The chemical problem at this site was to bury a useful amount of surface on a face crowded with arginines and other polar residues, where hydrophobic groups came only in small patches among helices and loops. The target was a Ferrimonas protein annotated as exonuclease RNase T and DNA polymerase III, possibly a single domain of it. All structures and all changes in binding described here were computed, not measured.

Target sequence: MDLQFPLARWRNKVPQFEAFYEAGGPRSGADYREQPMLALDLELTGLDVRQDAILSIAAVPIIRGRLVLAQSWHQLVSIDGGVGQSATIHGIHDRHLTDAQPLEQALLALLPQLAGRVLVCHHGGLDLGFLQAGFQHHFGQGLPLKVIDTLKIEQRRLERQGTVLKADSLRLAQCRRRYGLPDYPGHHALVDAIACGELLLAQASALAGRRPLSIGNLLAMSR

The binder was a 93-residue miniprotein that laid two helices across this face.

Starting sequence: KKKEDYTEEDKKQVEQMLQDVKDMKEFLDREALRLLDAYPADPDLQDPDNDSEETKRKEKDKYDSLDLIEDTIAELDIIEAQLDHFYVKNFNN

The two are predicted to dock like this:
């Protein structure tokens, strides 16, 4: 096995990614209210990046510490075979499949949403894995994405307080309740993206109040 | 090297490379957390009179180090996706 083979092909050779790289990455010292973020959620057929597929992608910008719902974005993704059963699992009806796009086209449409923004996900390692596999498969190259993980932030907060974690303590709805946020219906990517973004803003407010809180702190707490 | 030329030893080597990437990310995860703990985030509780410039330097060093760590993790995510794609293409269905 040539150890250099993956590294030699990692360099950006994808013209469609140029705008993402031109927008640049976040600086760890920037306050989270100064750094654009993107609350993102995926609907999946399952949890295995090698075997399962993305069914939809939802994203909501967070600008100056606020969700910008008017700029929300949601894209259904077409999959081979089994669409009816998968749609039932996550609540997508057959009539919505006429608007679905192949994953490559959905990822192309997602690129402008990603540029210049730090992702915000609940259980972000899973969503990041699916996105990277998609970019690798369709474009031959992944993107250097940075993800704030609201599940990990909450886990660390509870552990520092000495709280005993139960199996469901870190589910999105349970985390939201600890901050007094309303219950939303689950199993829709856009609703879950909004819910995740709201959770991050509640977590950041509880951690910082009116004081600065850097993106670097939030990223490190997501580890 | 073509698909039919890859051996079981090659498969184990790629599996080890995937594990090495995972281990390196875990190390960097812990390193980022250590930087958070070593440099408290609340400068408002410090006396700004005598150490203001040194405090600014330490925070800059902290955030420069975090930038490097976060960029490296992001690059490892890309490498992992590339290795996983290679693995699935050549050793799985």
């Amino acid at each position: 096995m040539d150890l250099q083979f993956p590294l030699a092909r990692w360099r950006n050779k994808v013209p469609q990614f140029e705008a993402f790289y031109e927008a640049g990455g976040p600086r760890s010292g920037a306050d989270y209210r100064e750094q654009p973020m993107l609350a993102l959620d995926l609907e999946l057929t399952g949890l295995d990046v090698r075997q399962d597929a993305i069914l939809s992608i939802a994203a909501v910008p967070i600008i100056r510490g606020r969700l910008v719902l008017a700029q929300s974005w949601h894209q259904l993704v077409s999959i081979d075979g089994g669409v009816g059963q998968s749609a039932t699992i996550h609540g997508i009806h057959d009539r919505h499949l006429t608007d679905a796009q192949p994953l490559e086209q959905a990822l192309l449409a997602l690129l402008p949403q990603l540029a210049g923004r730090v992702l915000v996900c609940h259980h972000g390692g899973l969503d990041l894995g699916f996105l990277q596999a998609g970019f690798q498969h369709h474009f031959g190259q992944g993107l250097p994405l940075k993800v704030i993980d609201t599940l990990k932030i909450e886990q660390r907060r509870l552990e520092r307080q000495g709280t005993v974690l139960k199996a469901d303590s870190l589910r999105l709805a349970q985390c939201r309740r600890r901050y007094g946020l309303p219950d939303y219906p689950g199993h829709h990517a856009l609703v879950d993206a909004i819910a995740c973004g709201e959770l991050l803003l509640a977590q950041a407010s509880a951690l910082a109040g009116r004081r600065p809180l850097s993106i670097g702190n939030l990223l490190a707490m997501s580890r | 090297k073509k698909k039919e030329d890859y051996t079981e030893e090659d498969k184990k080597q790629v599996e080890q490379m995937l594990q090495d990437v995972k281990d390196m990310k875990e190390f960097l995860d812990r390193e980022a957390l250590r930087l958070l703990d070593a440099y408290p985030a609340d400068p408002d509780l410090q006396d700004p009179d005598n150490d203001s410039e040194e405090t600014k330097r330490k925070e800059k060093d902290k955030y420069d180090s975090l930038d490097l760590i976060e960029d490296t993790i992001a690059e490892l995510d890309i490498i992992e996706a590339q290795l996983d794609h290679f693995y699935v293409k050549n050793f799985n269905n």

## Round 1: position 75

With p.Glu75Tyr, on the binder's second helix, computed binding went up. The glutamate had rested against target Trp10, whereas the tyrosine lay against Leu7, Ala8 and Arg11 and hydrogen-bonded to that arginine. A ring with a polar tip probably suited this mixed patch. Although binder Tyr63 lost its hydrogen bond to target Ser214 and binder Asp67 its packing against target Ser28, the variant became the parent sequence.

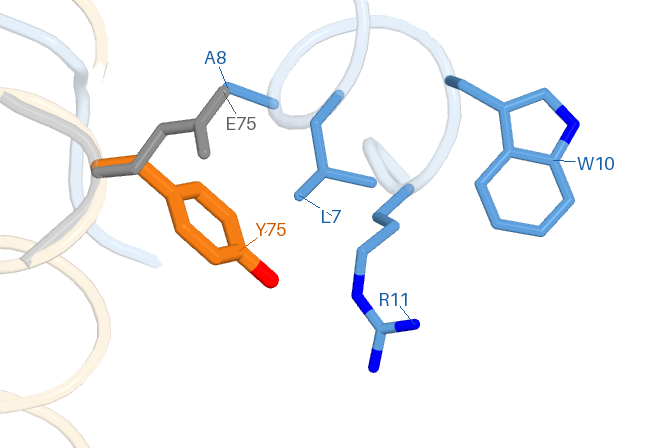
The p.Glu75Tyr edit, with the old side chain in gray, the new one in orange, and target Leu7, Ala8, Trp10 and Arg11 in blue. Each close-up shows one of several predicted models, with close polar atoms joined by dashes; the text goes by what most predictions agree on, which may be fewer bonds.

## Round 2: position 74

Computed binding fell steeply with p.Ala74Trp. The alanine's methyl group, on the second helix, had sat against Pro144 in a target loop, and the tryptophan variant could not be placed reliably on the target. The helix probably ran too close to that loop to admit an indole.

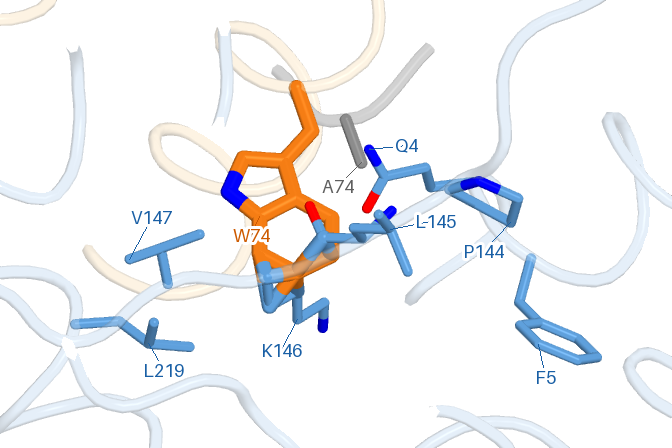
The p.Ala74Trp edit among target Gln4, Phe5, Pro144, Leu145, Lys146, Val147 and Leu219.

## Round 3: position 67

The edit p.Asp67Phe sent computed binding far down. In the parent sequence, this second-helix aspartate hydrogen-bonded to both the backbone and the side chain of target Ser28. A phenyl ring could offer neither bond and needed more room, which may explain why no convincing complex emerged.

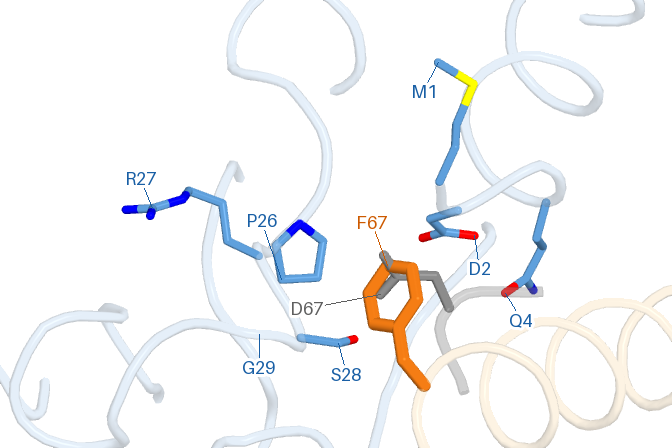
The p.Asp67Phe edit beside target Met1, Asp2, Gln4 and Pro26 through Gly29.

## Round 4: position 67 again

At the same position, p.Asp67His also lowered computed binding greatly, and the binding mode was again uncertain. Histidine can form hydrogen bonds, so polarity alone seemed insufficient. Taken together, the two variants suggested that the target's Ser28 loop preferred the short reach or negative charge of aspartate.

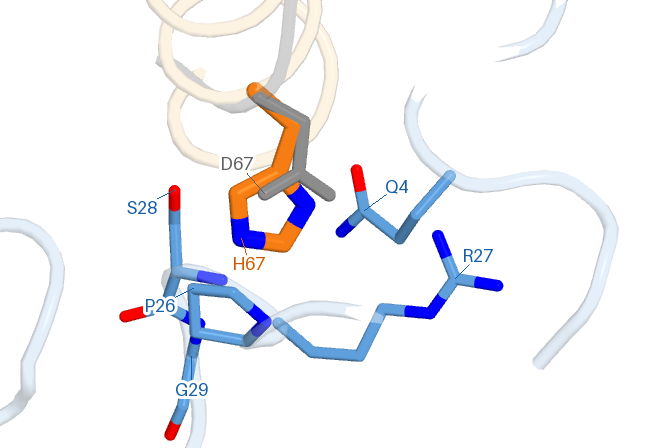
The p.Asp67His variant overlaid on the parent sequence's pose, near target Gln4 and Pro26 through Gly29.

## Round 5: position 33

On the first helix, p.Leu33Trp brought a large drop in computed binding. The tryptophan kept the leucine's contacts with target Arg156 and Ala220, reached Met221 and hydrogen-bonded to the Ala220 backbone. Elsewhere, binder Asp71 lost touch with target Phe5. These changes hardly explained so large a penalty, but they showed that a side chain could add contacts without improving the prediction.

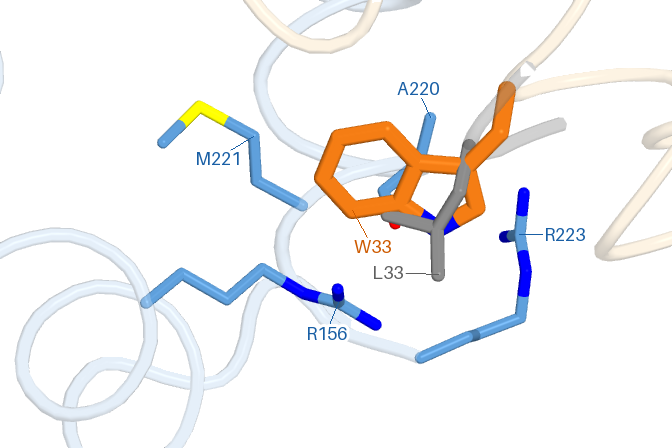
The p.Leu33Trp edit with target Arg156, Ala220, Met221 and Arg223.

## Round 6: position 85

Computed binding went down with p.His85Phe, toward the end of the second helix. Both rings lay against target Gln136 and His137, and binder Asp67 even regained its packing against target Ser28. The contacts gave no clear cause, though an imidazole may have suited those polar neighbours better than a phenyl ring did.

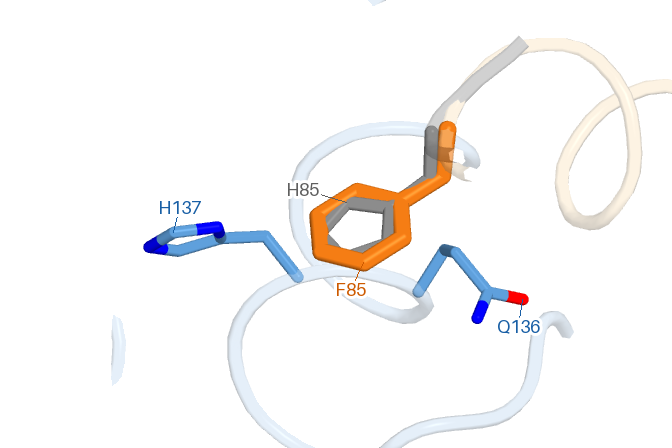
The p.His85Phe edit next to target Gln136 and His137.

## Round 7: positions 32 and 82

The pair p.Ala32Leu + p.Gln82Met cut computed binding sharply. Binder Ala32, on the first helix, had only grazed target Ala220 and Arg223, and binder Gln82, on the second, had just brushed target Gln136. The variant had no dependable docking position. Crowding by leucine was plausible, as was the loss of a polar amide, but the two edits could not be judged separately.

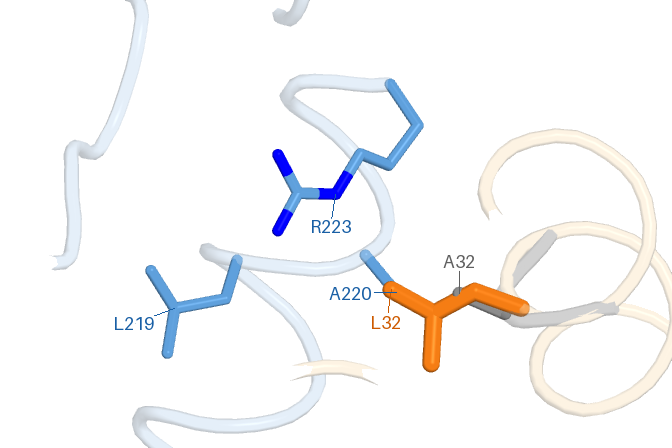
The p.Ala32Leu edit overlaid on the parent sequence's pose, with target Leu219, Ala220 and Arg223.

## Round 8: position 64

Reversing a charge with p.Asp64Lys drove computed binding far down. Neither residue made a lasting target contact from this second-helix position, yet packing was lost between binder Asp71 and target Phe5 and between binder Asp84 and target Arg50. A less negative binder may have been less attracted to the arginine-rich surface, even without direct contact.

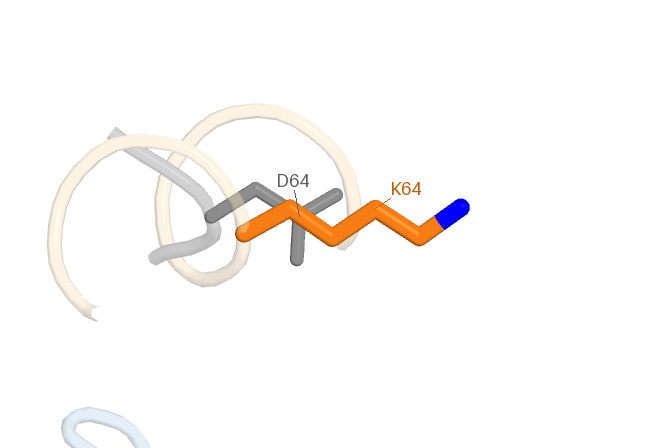
The p.Asp64Lys edit, with no target residue near enough to draw.

## Round 9: positions 29 and 75

Computed binding dropped heavily with p.Asp29Ser + p.Tyr75Glu. Binder Asp29, on the first helix, had packed against target Arg223 and formed a salt bridge with it, while binder Tyr75 had covered target Leu7, Ala8 and Arg11. With both replaced, the complex could not be modelled with confidence. Since the starting design had docked with Glu75, the lost salt bridge was the likelier cause, though this round did not isolate it.

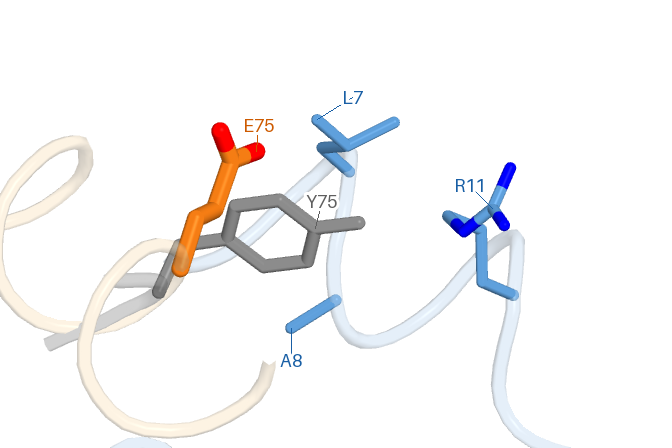
The p.Tyr75Glu edit overlaid on the parent sequence's pose, beside target Leu7, Ala8 and Arg11.

## Round 10: position 63

The edit p.Tyr63Phe removed only a hydroxyl from the second helix, and computed binding went down a long way. The ring still lay on target Ser28, Gly29 and Ser214. Binder Asp71 shifted from target Phe5 to Gln4, and binder Tyr75 let go of target Leu7. The hydroxyl may have suited these polar surroundings, but the hydrogen bond to Ser214 was already absent in the parent sequence, so the size of the loss remained unexplained.

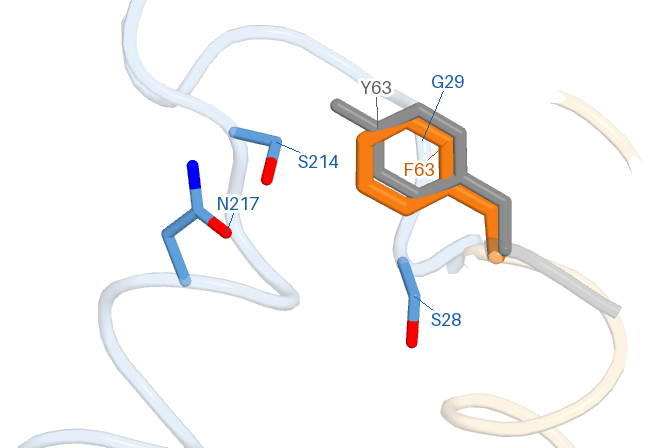
The p.Tyr63Phe edit with target Ser28, Gly29, Ser214 and Asn217.

## Round 11: position 29

On its own, p.Asp29Ala reduced computed binding severely. Alanine could not replace the aspartate's salt bridge to target Arg223, and the binder no longer found a well-defined place on the target. This happened with binder Tyr75 intact, strengthening the inference that the charge pair helped anchor the first helix.

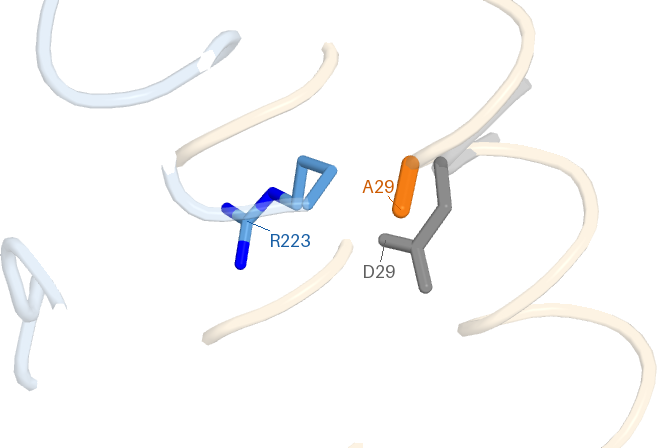
The p.Asp29Ala variant overlaid on the parent sequence's pose, with target Arg223.

## Round 12: position 62

Computed binding rose with p.Lys62His, on the second helix. The lysine had hydrogen-bonded to target Asn217 in the starting design but had no stable partner in the parent sequence, and the histidine only brushed Asn217. Binder Leu66 and Asp67 gained packing against target Gly216 and Ser28, respectively, while binder Asp84 lost its packing against target Arg50. Removing a positive charge may have let this stretch settle closer. The new parent sequence carried His62 and Tyr75.

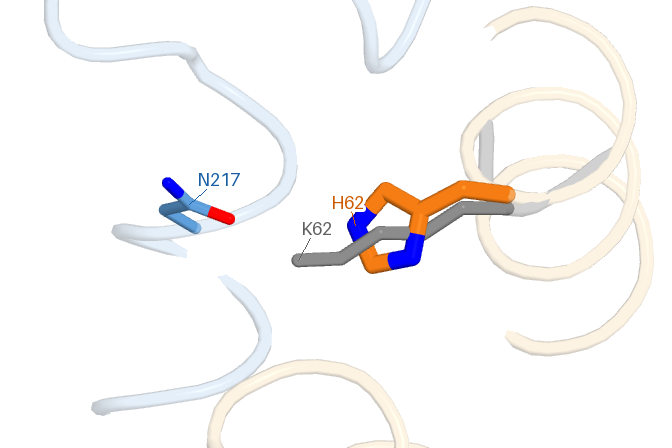
The p.Lys62His edit beside target Asn217.

## Round 13: positions 29 and 37

With p.Asp29Tyr + p.Asp37Tyr, computed binding plunged. Both first-helix aspartates had formed salt bridges, Asp29 with target Arg223 and Asp37 with target Arg156 and Arg160. Bulky, neutral tyrosines could not supply those charge pairs, and no trustworthy arrangement was found. Because losing Asp29 alone had already been costly, the share due to position 37 was unknown.

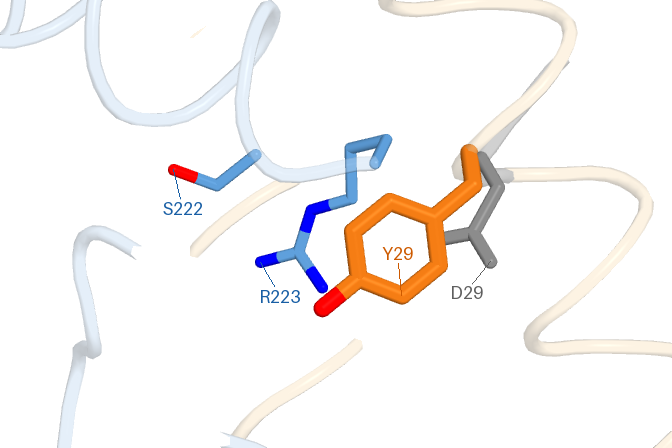
The p.Asp29Tyr edit overlaid on the parent sequence's pose, near target Ser222 and Arg223.

## Round 14: positions 33 and 62

The combination p.Leu33Arg + p.His62Ser took computed binding down. The arginine packed against target Arg223, as the leucine had in this parent sequence, and added a hydrogen bond to its backbone, but it also put a positive charge near target Arg156. The serine gave up the light contact with target Asn217, and binder Asp67 lost a backbone hydrogen bond to target Ser28. Repulsion was a reasonable suspect, although either edit could have contributed.

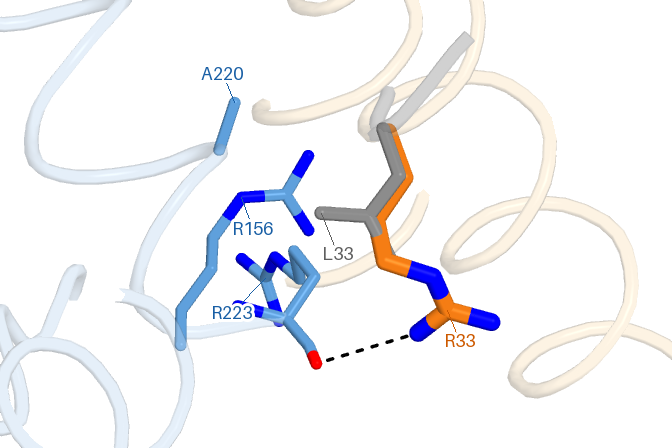
The p.Leu33Arg edit among target Arg156, Ala220 and Arg223.

## Round 15: position 55

A large fall in computed binding followed p.Thr55Asp, early in the second helix. Neither side chain held a consistent target contact, but the binder shifted on the target, and its Asp71 left target Phe5. No local contact accounted for this. Extra negative charge was evidently not favored everywhere.

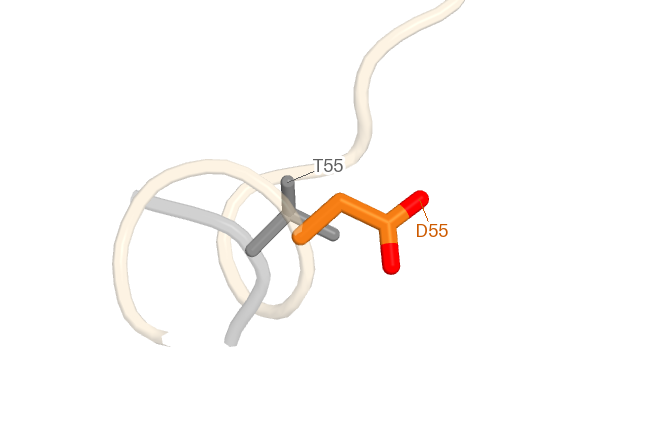
The p.Thr55Asp edit, with no target residue within drawing distance.

## Round 16: position 66

Computed binding went sharply down with p.Leu66Phe. The leucine, on the second helix, had fitted against target Gly216, and the variant gave no reliable complex. Glycine allows a neighbouring helix to approach closely, and the space over it probably could not accommodate a larger, rigid ring.

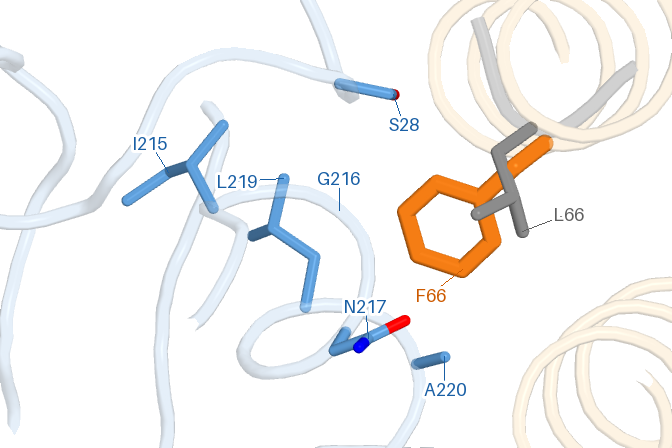
The p.Leu66Phe variant overlaid on the parent sequence's pose, with target Ser28, Ile215, Gly216, Asn217, Leu219 and Ala220.

## Round 17: positions 40 and 75

Together, p.Pro40Glu + p.Tyr75Glu raised computed binding. At the end of the first helix, a proline with no regular target partner became a glutamate that formed salt bridges with target Arg156 and Arg160. In the binder's adjoining loop, Leu45 and Asp47 gained backbone hydrogen bonds to target Arg211, and Pro48 met target Arg210.

Binder Glu75 only skimmed target Ala8 and Arg11, giving up the tyrosine's packing and hydrogen bond, and binder Asp67 lost a backbone hydrogen bond to target Ser28. Since tyrosine had outperformed glutamate in round 1, Glu40 was the likelier source of the gain, though it was never tested alone. Both edits were kept.

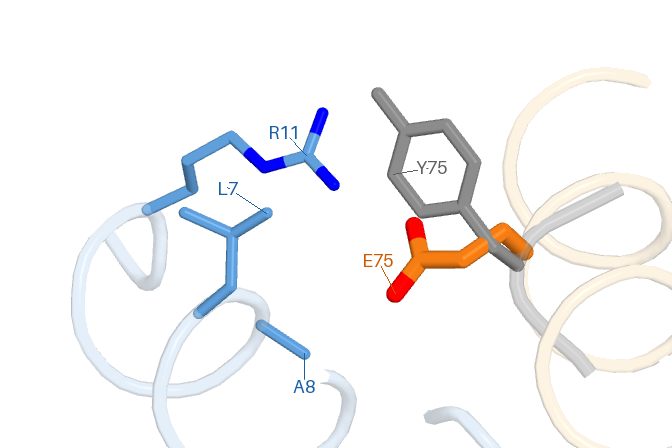
The p.Tyr75Glu edit with target Leu7, Ala8 and Arg11.

## The resulting design and the target's preferences

The round 17 variant was the best overall, with computed binding far above that of the starting design. Position 75 had returned to glutamate, leaving p.Pro40Glu + p.Lys62His as the net change.

Final sequence: KKKEDYTEEDKKQVEQMLQDVKDMKEFLDREALRLLDAYEADPDLQDPDNDSEETKRKEKDHYDSLDLIEDTIAELDIIEAQLDHFYVKNFNN

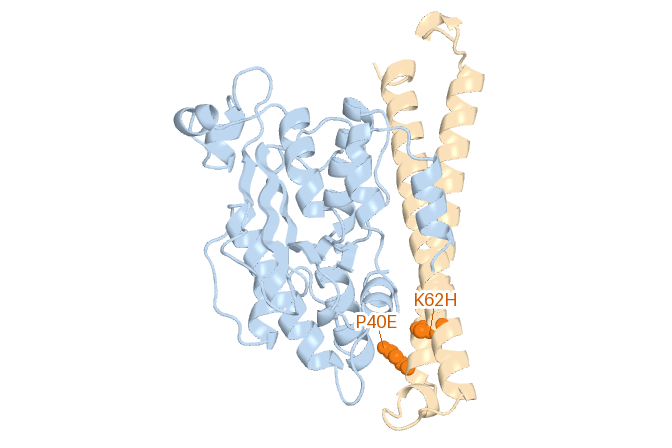
The whole final complex, with the target in pale blue, the binder in pale orange and the side chains changed from the start as orange spheres.

The predictions favored carboxylates placed directly opposite the target's basic residues. Binder Asp29 paired with target Arg223, and binder Asp37 and Glu40 with target Arg156 and Arg160. Binder Glu59, Glu70, Asp71 and Asp84 formed further salt bridges to target Arg211, Arg223, Lys146 and Arg50, respectively, though no edit tested them. Around the target's Ser28 loop and Asn217, the preferred binder residues were aspartate at 67, tyrosine at 63 and histidine at 62. In the final model, binder Tyr63 hydrogen-bonded to both target Ser214 and Asn217.

Between these polar anchors, the predictions favored modest aliphatic side chains on the binder, with alanine at 74 and leucine at 33 and 66. Histidine was preferred to phenylalanine at 85, and tyrosine at 75 helped but was dispensable. They disfavored large rings at 33, 66, 67 and 74, loss of the acid at 29 or the hydroxyl at 63, aspartate at 55, and positive charge at 64 and possibly at 33.